The target is ribosomal-protein-alanine acetyltransferase from Lacticaseibacillus.

Target sequence: MMFMLRKFRSWFERTTPDELQFKPRTINVRNKEYLLRRMTEADVDAALAIERRIYHDTPWDRYAFFSELRKVRHSLYLAVEDAGQMVALIGTWFTMNEAHVTNIAVDPAYQHMGLGRFLMQFMIGRAIDYGSQKITLEVRTNNEIAKRLYHSLGFQDGRIKKGYYVSNHDDALDMYRELP

Starting minibinder: MSEEKIKLLEKAVKAFERNAKEIIENYKTSPGIHKEIALRFAVRQLEEKLKKFIEAVKAILNS

Predicted starting complex, target first:
């Protein structure tokens, strides 16, 4: 291969970017250990159960989870385990312009224990490593706890999308943080 | 044009085709709640792949 073509080799070979590869690891959040690992199709029923406990329905269905878990070259979906039980998840899409947190859910029994903050900080770091210029999300306008968390992480308010959540017509607030 | 350049151009075309098809499929399979954002992402990703494809073709032709 000619020297001048080396800079294109990675996109010819179509491999998962290093920034989106992930090996399981133990994390410590407020003096409690958890396993952080890639979410797999085996986790989908547990993820749906967590969403039902939070929302009393599931904004994401089984099809949505399965389709998202196949997007390995453009996304990272992680699960948090406590003693073999899935207790939280986060998913993020990546481009050079923008990383977008598509889903974050923490089991109610594990809320207010720092997991939401940890997962967001983790994905902010991965977006920076990926080279994204900003990180974005949507949040229900009436979710004051989540909005305070995101503001404390440097997110700013964007547009309000009226009636965004179809099941109950709740409005969404777009939030964003510019990255270095 | 040399046989090596032709093979490299064929690889570039196949790479672009695979990447573009994947981006379009990711859009089509996105959850309905995310369709607007998924479209924004698909457009940006296609733009990035098109730029890389054009750069690769120019580099091969000038080698």

All structures and binding effects described here are computed predictions, not measurements.

The first variant carries E22D in the binder's first helix, where E22 forms salt bridges with target R14 and R73 and a hydrogen bond with H74. It ranks worse than the starting design, which remains the template. The model cannot place it with confidence. Aspartate keeps the charge but is one carbon shorter, so it may not reach these partners.

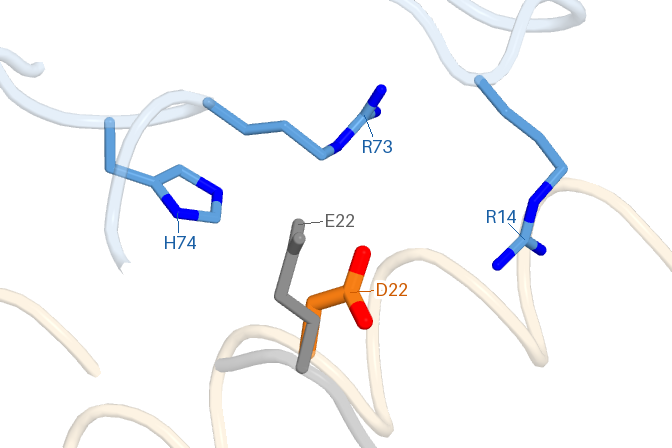
E22D beside target R14, R73 and H74, with the old side chain gray, the new one orange and target residues blue. Each close-up shows one of several predicted models, with close polar atoms joined by dashes; only those that persist from model to model count as bonds in the text.

In the second helix, F41I replaces a ring that lies against target W93, F94, T95, E98, A99 and H100. The swap is predicted to be advantageous and enters the template. I41 touches only T95 here, so the contacts do not explain the gain. A compact, branched side chain may simply sit more easily on these strands.

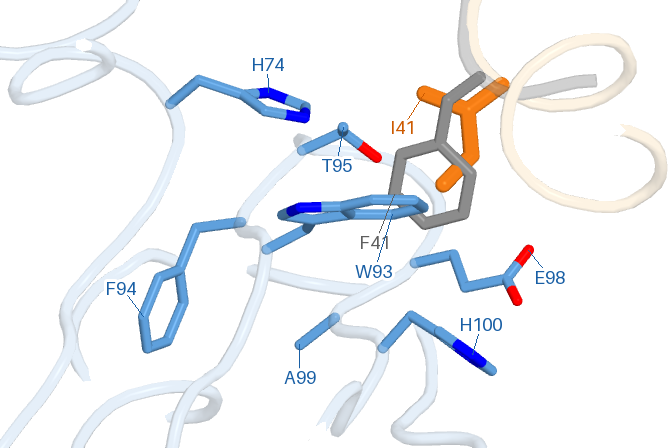
F41I with target H74, W93, F94, T95, E98, A99 and H100.

Next come E22H, K52L, E55R and A59G together. In the template, E22 pairs with target R73, K52 grazes W11 and T15, E55 has no stable partner, and A59 brushes K7. Computed binding goes down sharply, and the variant is dropped. No reliable pose emerges. Losing the acid at 22 and putting a flexible glycine into a helix could both contribute, but the effects cannot be separated.

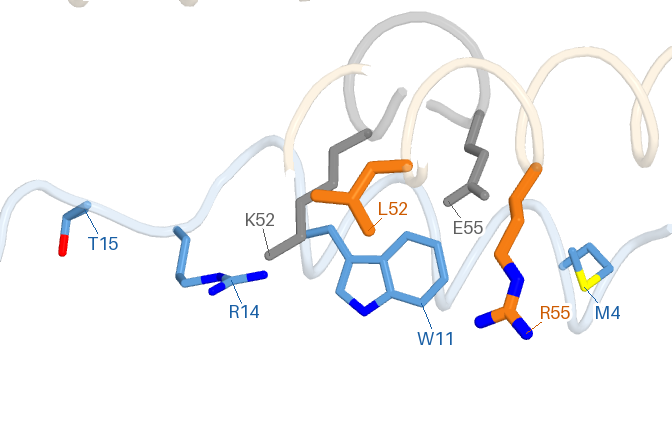
K52L and E55R near target M4, W11, R14 and T15.

N26D alters a first-helix residue that shares a backbone hydrogen bond with target K71. This variant ranks far worse and is set aside. Its placement is uncertain, and the earlier contact offers no clear explanation. Although an acid near a lysine looks attractive, the charge may be costly if partly buried.

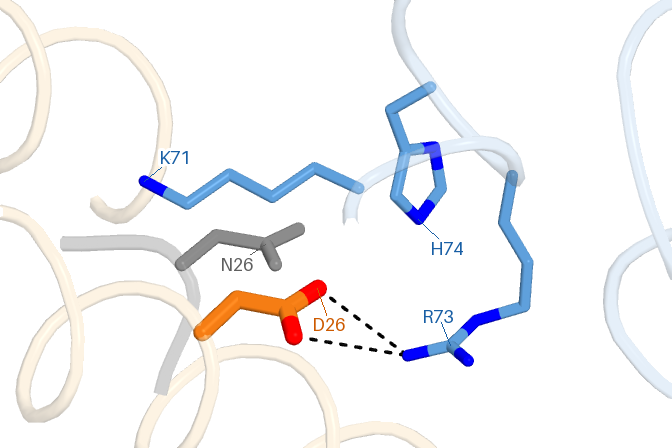
N26D near target K71, R73 and H74.

Early in the second helix, H34N changes a histidine that hydrogen-bonds to target W60 and rests against W60, W93 and T102. The variant is more likely to bind, by the model, and becomes the template. N34 keeps the hydrogen bond and both tryptophan contacts while letting go of T102. An amide may fit between these rings more comfortably than histidine does.

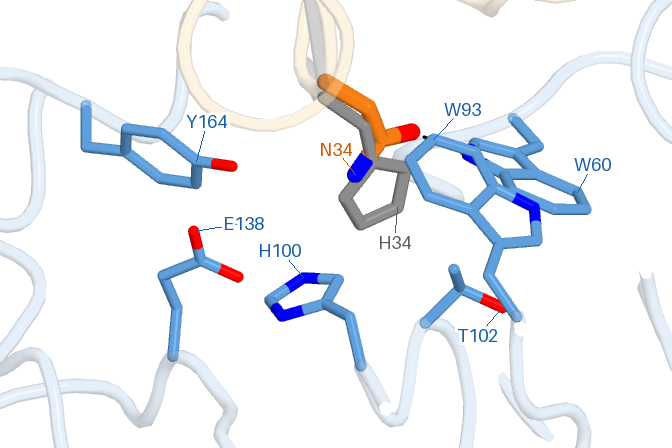
H34N with target W60, W93, H100, T102, E138 and Y164.

Toward the end of that helix, A56K replaces a small side chain nestled against target F8. It is predicted to be severely damaging, so alanine stays. The model finds no convincing arrangement for the complex, probably because a long, charged residue is hard to accommodate against this aromatic surface.

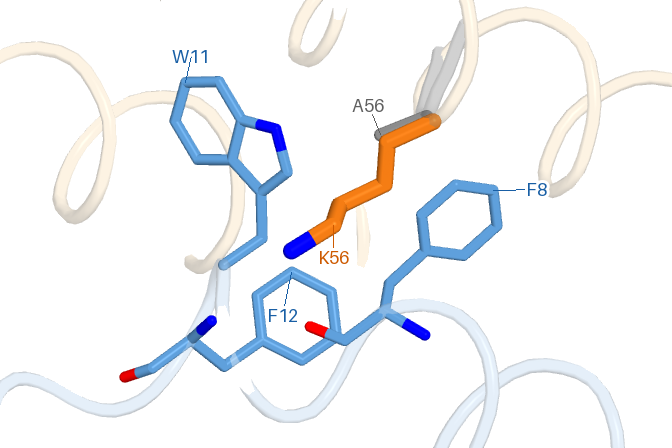
A56K laid onto the earlier design's pose, with target F8, W11 and F12.

The next variant combines N34L, I37A, R44Q and K49N, all in the second helix. Beforehand, N34 contacts target W60 and W93, I37 touches H100, R44 lies on N97 near the positive K134, and K49 rests on W11. The set is expected to enhance affinity, and all four swaps are carried forward. L34 packs against both tryptophans and T102, while A37 still touches H100. Q44 hydrogen-bonds to target T95 and E98, and N49 to W11. Trading a likely charge repulsion for hydrogen bonds may help, though no single swap can take the credit.

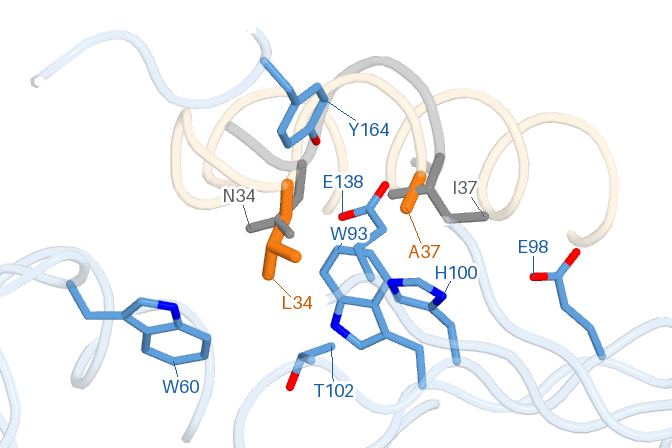
N34L and I37A with target W60, W93, E98, H100, T102, E138 and Y164.

E22A trims the glutamate that again engages target R14, R73 and H74. Computed binding falls steeply, and the template keeps E22. Alanine makes no lasting contact with the target. Together with the aspartate result, this suggests that the position needs both negative charge and reach.

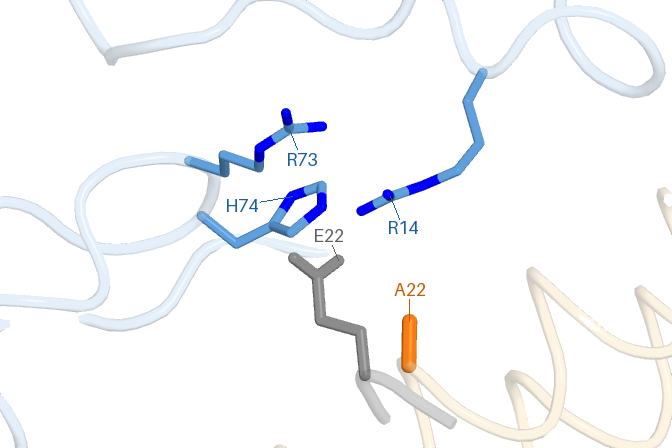
E22A beside target R14, R73 and H74.

L34Q and Q45L are tried as a pair. L34 sits against target W60, W93 and T102, and Q45 against T95. The variant ranks better and takes over as the template. Q34 preserves the packing and adds hydrogen bonds to target H100 and the backbone of T102, while L45 touches H74 as well as T95. Glutamine may suit a pocket with both aromatic walls and polar groups, but the leucine could also account for the gain.

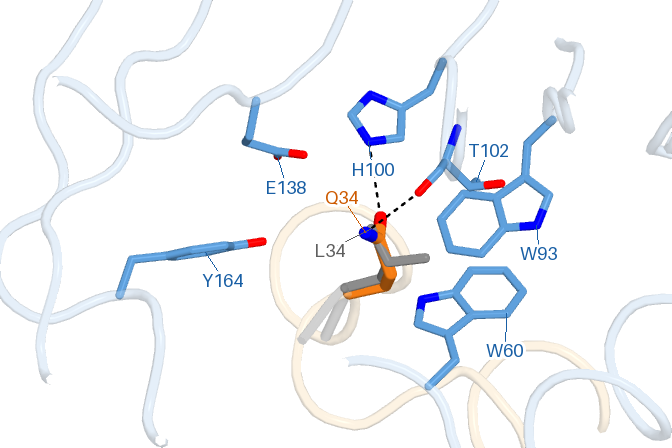
L34Q with target W60, W93, H100, T102, E138 and Y164.

Another variant brings P31W, A37N, R40Y and Q44S. P31, in the loop between the binder's helices, lies on target W60, A64 and E68. A37 touches H100, R40 forms a salt bridge with E98, and Q44 hydrogen-bonds to T95 and E98. The combination is expected to reduce affinity greatly and is not kept. W31 touches only A64, Y40 cannot form the salt bridge, and S44 exchanges its predecessor's hydrogen bonds for one to N97. N37 gains bonds to target H100, E138 and Y164, which apparently do not offset the other changes.

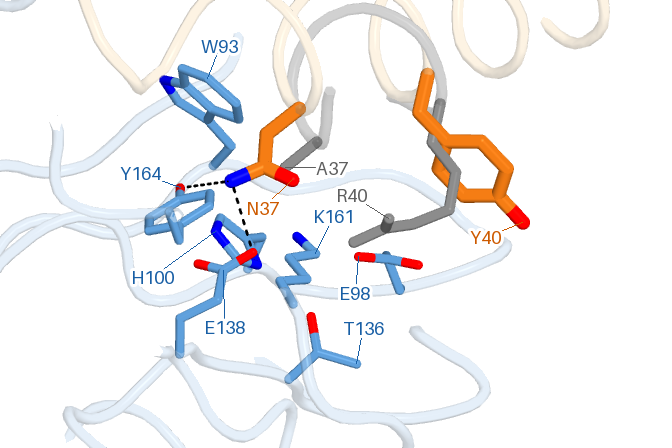
A37N and R40Y with target W93, E98, H100, T136, E138, K161 and Y164.

E36V removes a second-helix acid that forms salt bridges with target R159 and K161. The swap is predicted to be tolerated, with no real change in rank, and the template stands. V36 leans on target Y164, while the binder's I33 stops packing there. The salt bridges may be worth little, or the new packing may compensate for them.

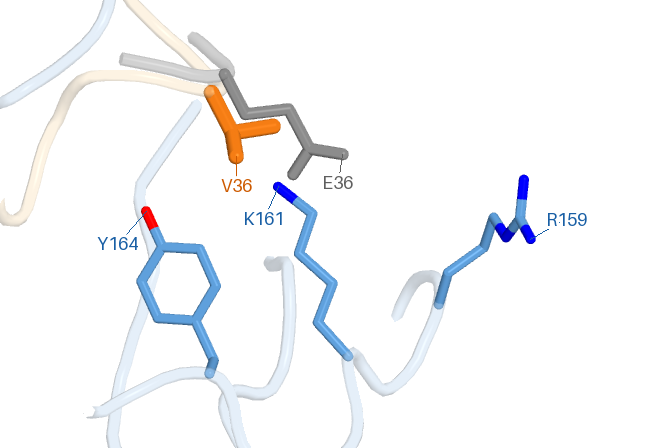
E36V near target R159, K161 and Y164.

A12L, Q34F, A37P and K52E follow as a group. In the template, A12 in the first helix touches target F12, Q34 bonds to H100 and T102, A37 meets H100, and K52 lies on W11. This variant is less likely to bind, by the model, and is discarded. L12 adds a contact with W11, P37 adds one with W93, and E52 stays on W11. F34 retains the tryptophans but loses glutamine's hydrogen bonds. That loss, or strain from a proline within the helix, could be responsible.

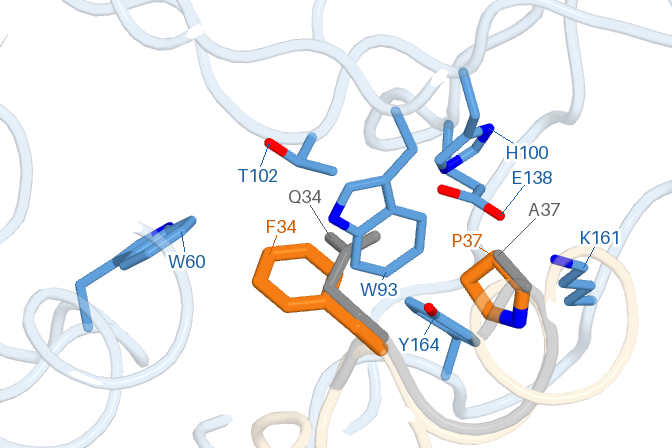
Q34F and A37P with target W60, W93, H100, T102, E138, K161 and Y164.

I33F and Q34N change neighbors at the start of the second helix. I33 rests on target Y164 and Y165, with a backbone hydrogen bond to Y164, and Q34 occupies the pocket beside W60 and W93. The pair ranks worse, leaving the template as it is. F33 moves to target P59, W60 and A64, and N34 touches only W93. Asparagine outranked histidine earlier, but here it replaces a longer amide while its neighbor abandons the tyrosines. Either swap may be the cause.

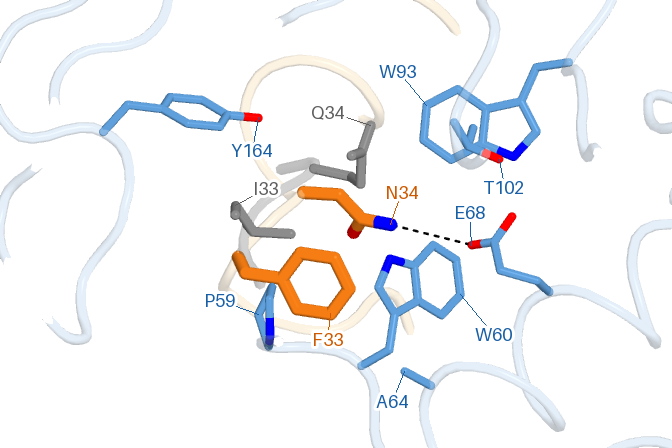
I33F and Q34N with target P59, W60, A64, E68, W93, T102 and Y164.

With E36Y, an aromatic ring replaces the acid paired with target R159 and K161. Computed binding stays about level, and E36 is retained. Like valine, tyrosine settles against target Y164 as the binder's I33 loses that packing. Such different side chains ranking alike suggests a permissive position.

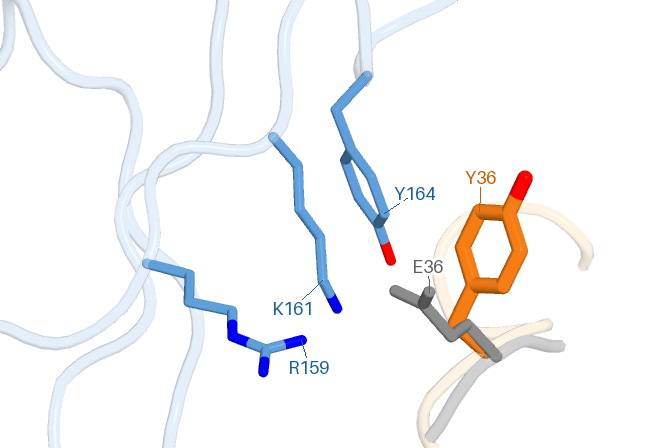
E36Y near target R159, K161 and Y164.

A20S, Q34H, L39G and I41F make up the next variant. A20 and L39 have no persistent target contacts, Q34 bonds to target H100 and T102, and I41 now touches W93, T95 and E98. The set is predicted to be highly damaging and is rejected. S20 and G39 stay out of the interface, H34 bonds to W60 instead, and F41 regains its broad footprint. Both restored residues lost earlier single-swap comparisons, and serine and glycine may also weaken the helices.

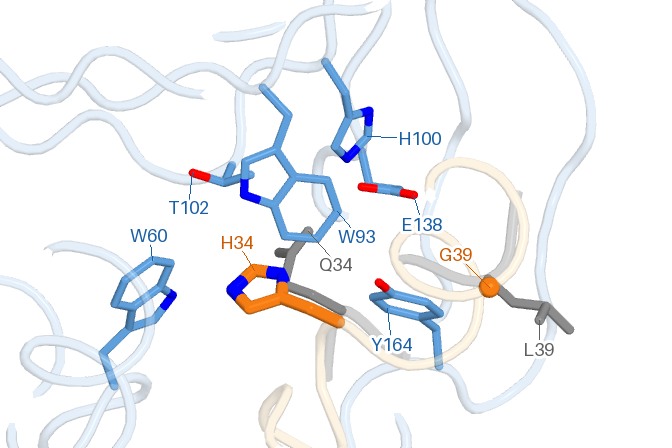
Q34H and L39G with target W60, W93, H100, T102, E138 and Y164.

The best design overall is the template left by L34Q and Q45L. It differs from the start by H34Q, I37A, F41I, R44Q, Q45L and K49N, ranks far better, and has a confidently predicted interface.

Final sequence: MSEEKIKLLEKAVKAFERNAKEIIENYKTSPGIQKEAALRIAVQLLEENLKKFIEAVKAILNS

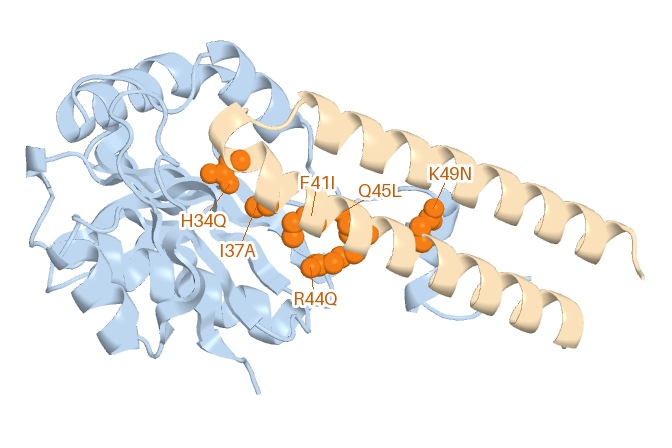
The final complex, with the target pale blue, the binder pale orange and side chains that differ from the start as orange spheres.

Against this target, the predictions favor a glutamate at binder position 22 to reach target R14 and R73, a neutral asparagine at 26 beside K71, and a small side chain at 56 against F8 and F12. They prefer isoleucine to phenylalanine at 41, and an amide to histidine at 34, where the best design's glutamine packs against target W60 and W93 and bonds to H100 and T102.

Evidence from combined swaps is less direct. It supports P31 against target W60, I33 on Y164 and Y165, a small A37 by H100, R40 paired with E98, L45 by H74, and hydrogen-bonding amides at 44 and 49. Position 36 accepts acidic, aliphatic or aromatic side chains. The predictions argue against shortening or neutralizing E22, placing an acid at 26 or a lysine at 56 and, more tentatively, introducing glycine or proline within the helices. They also give no reason to chase extra contacts for their own sake.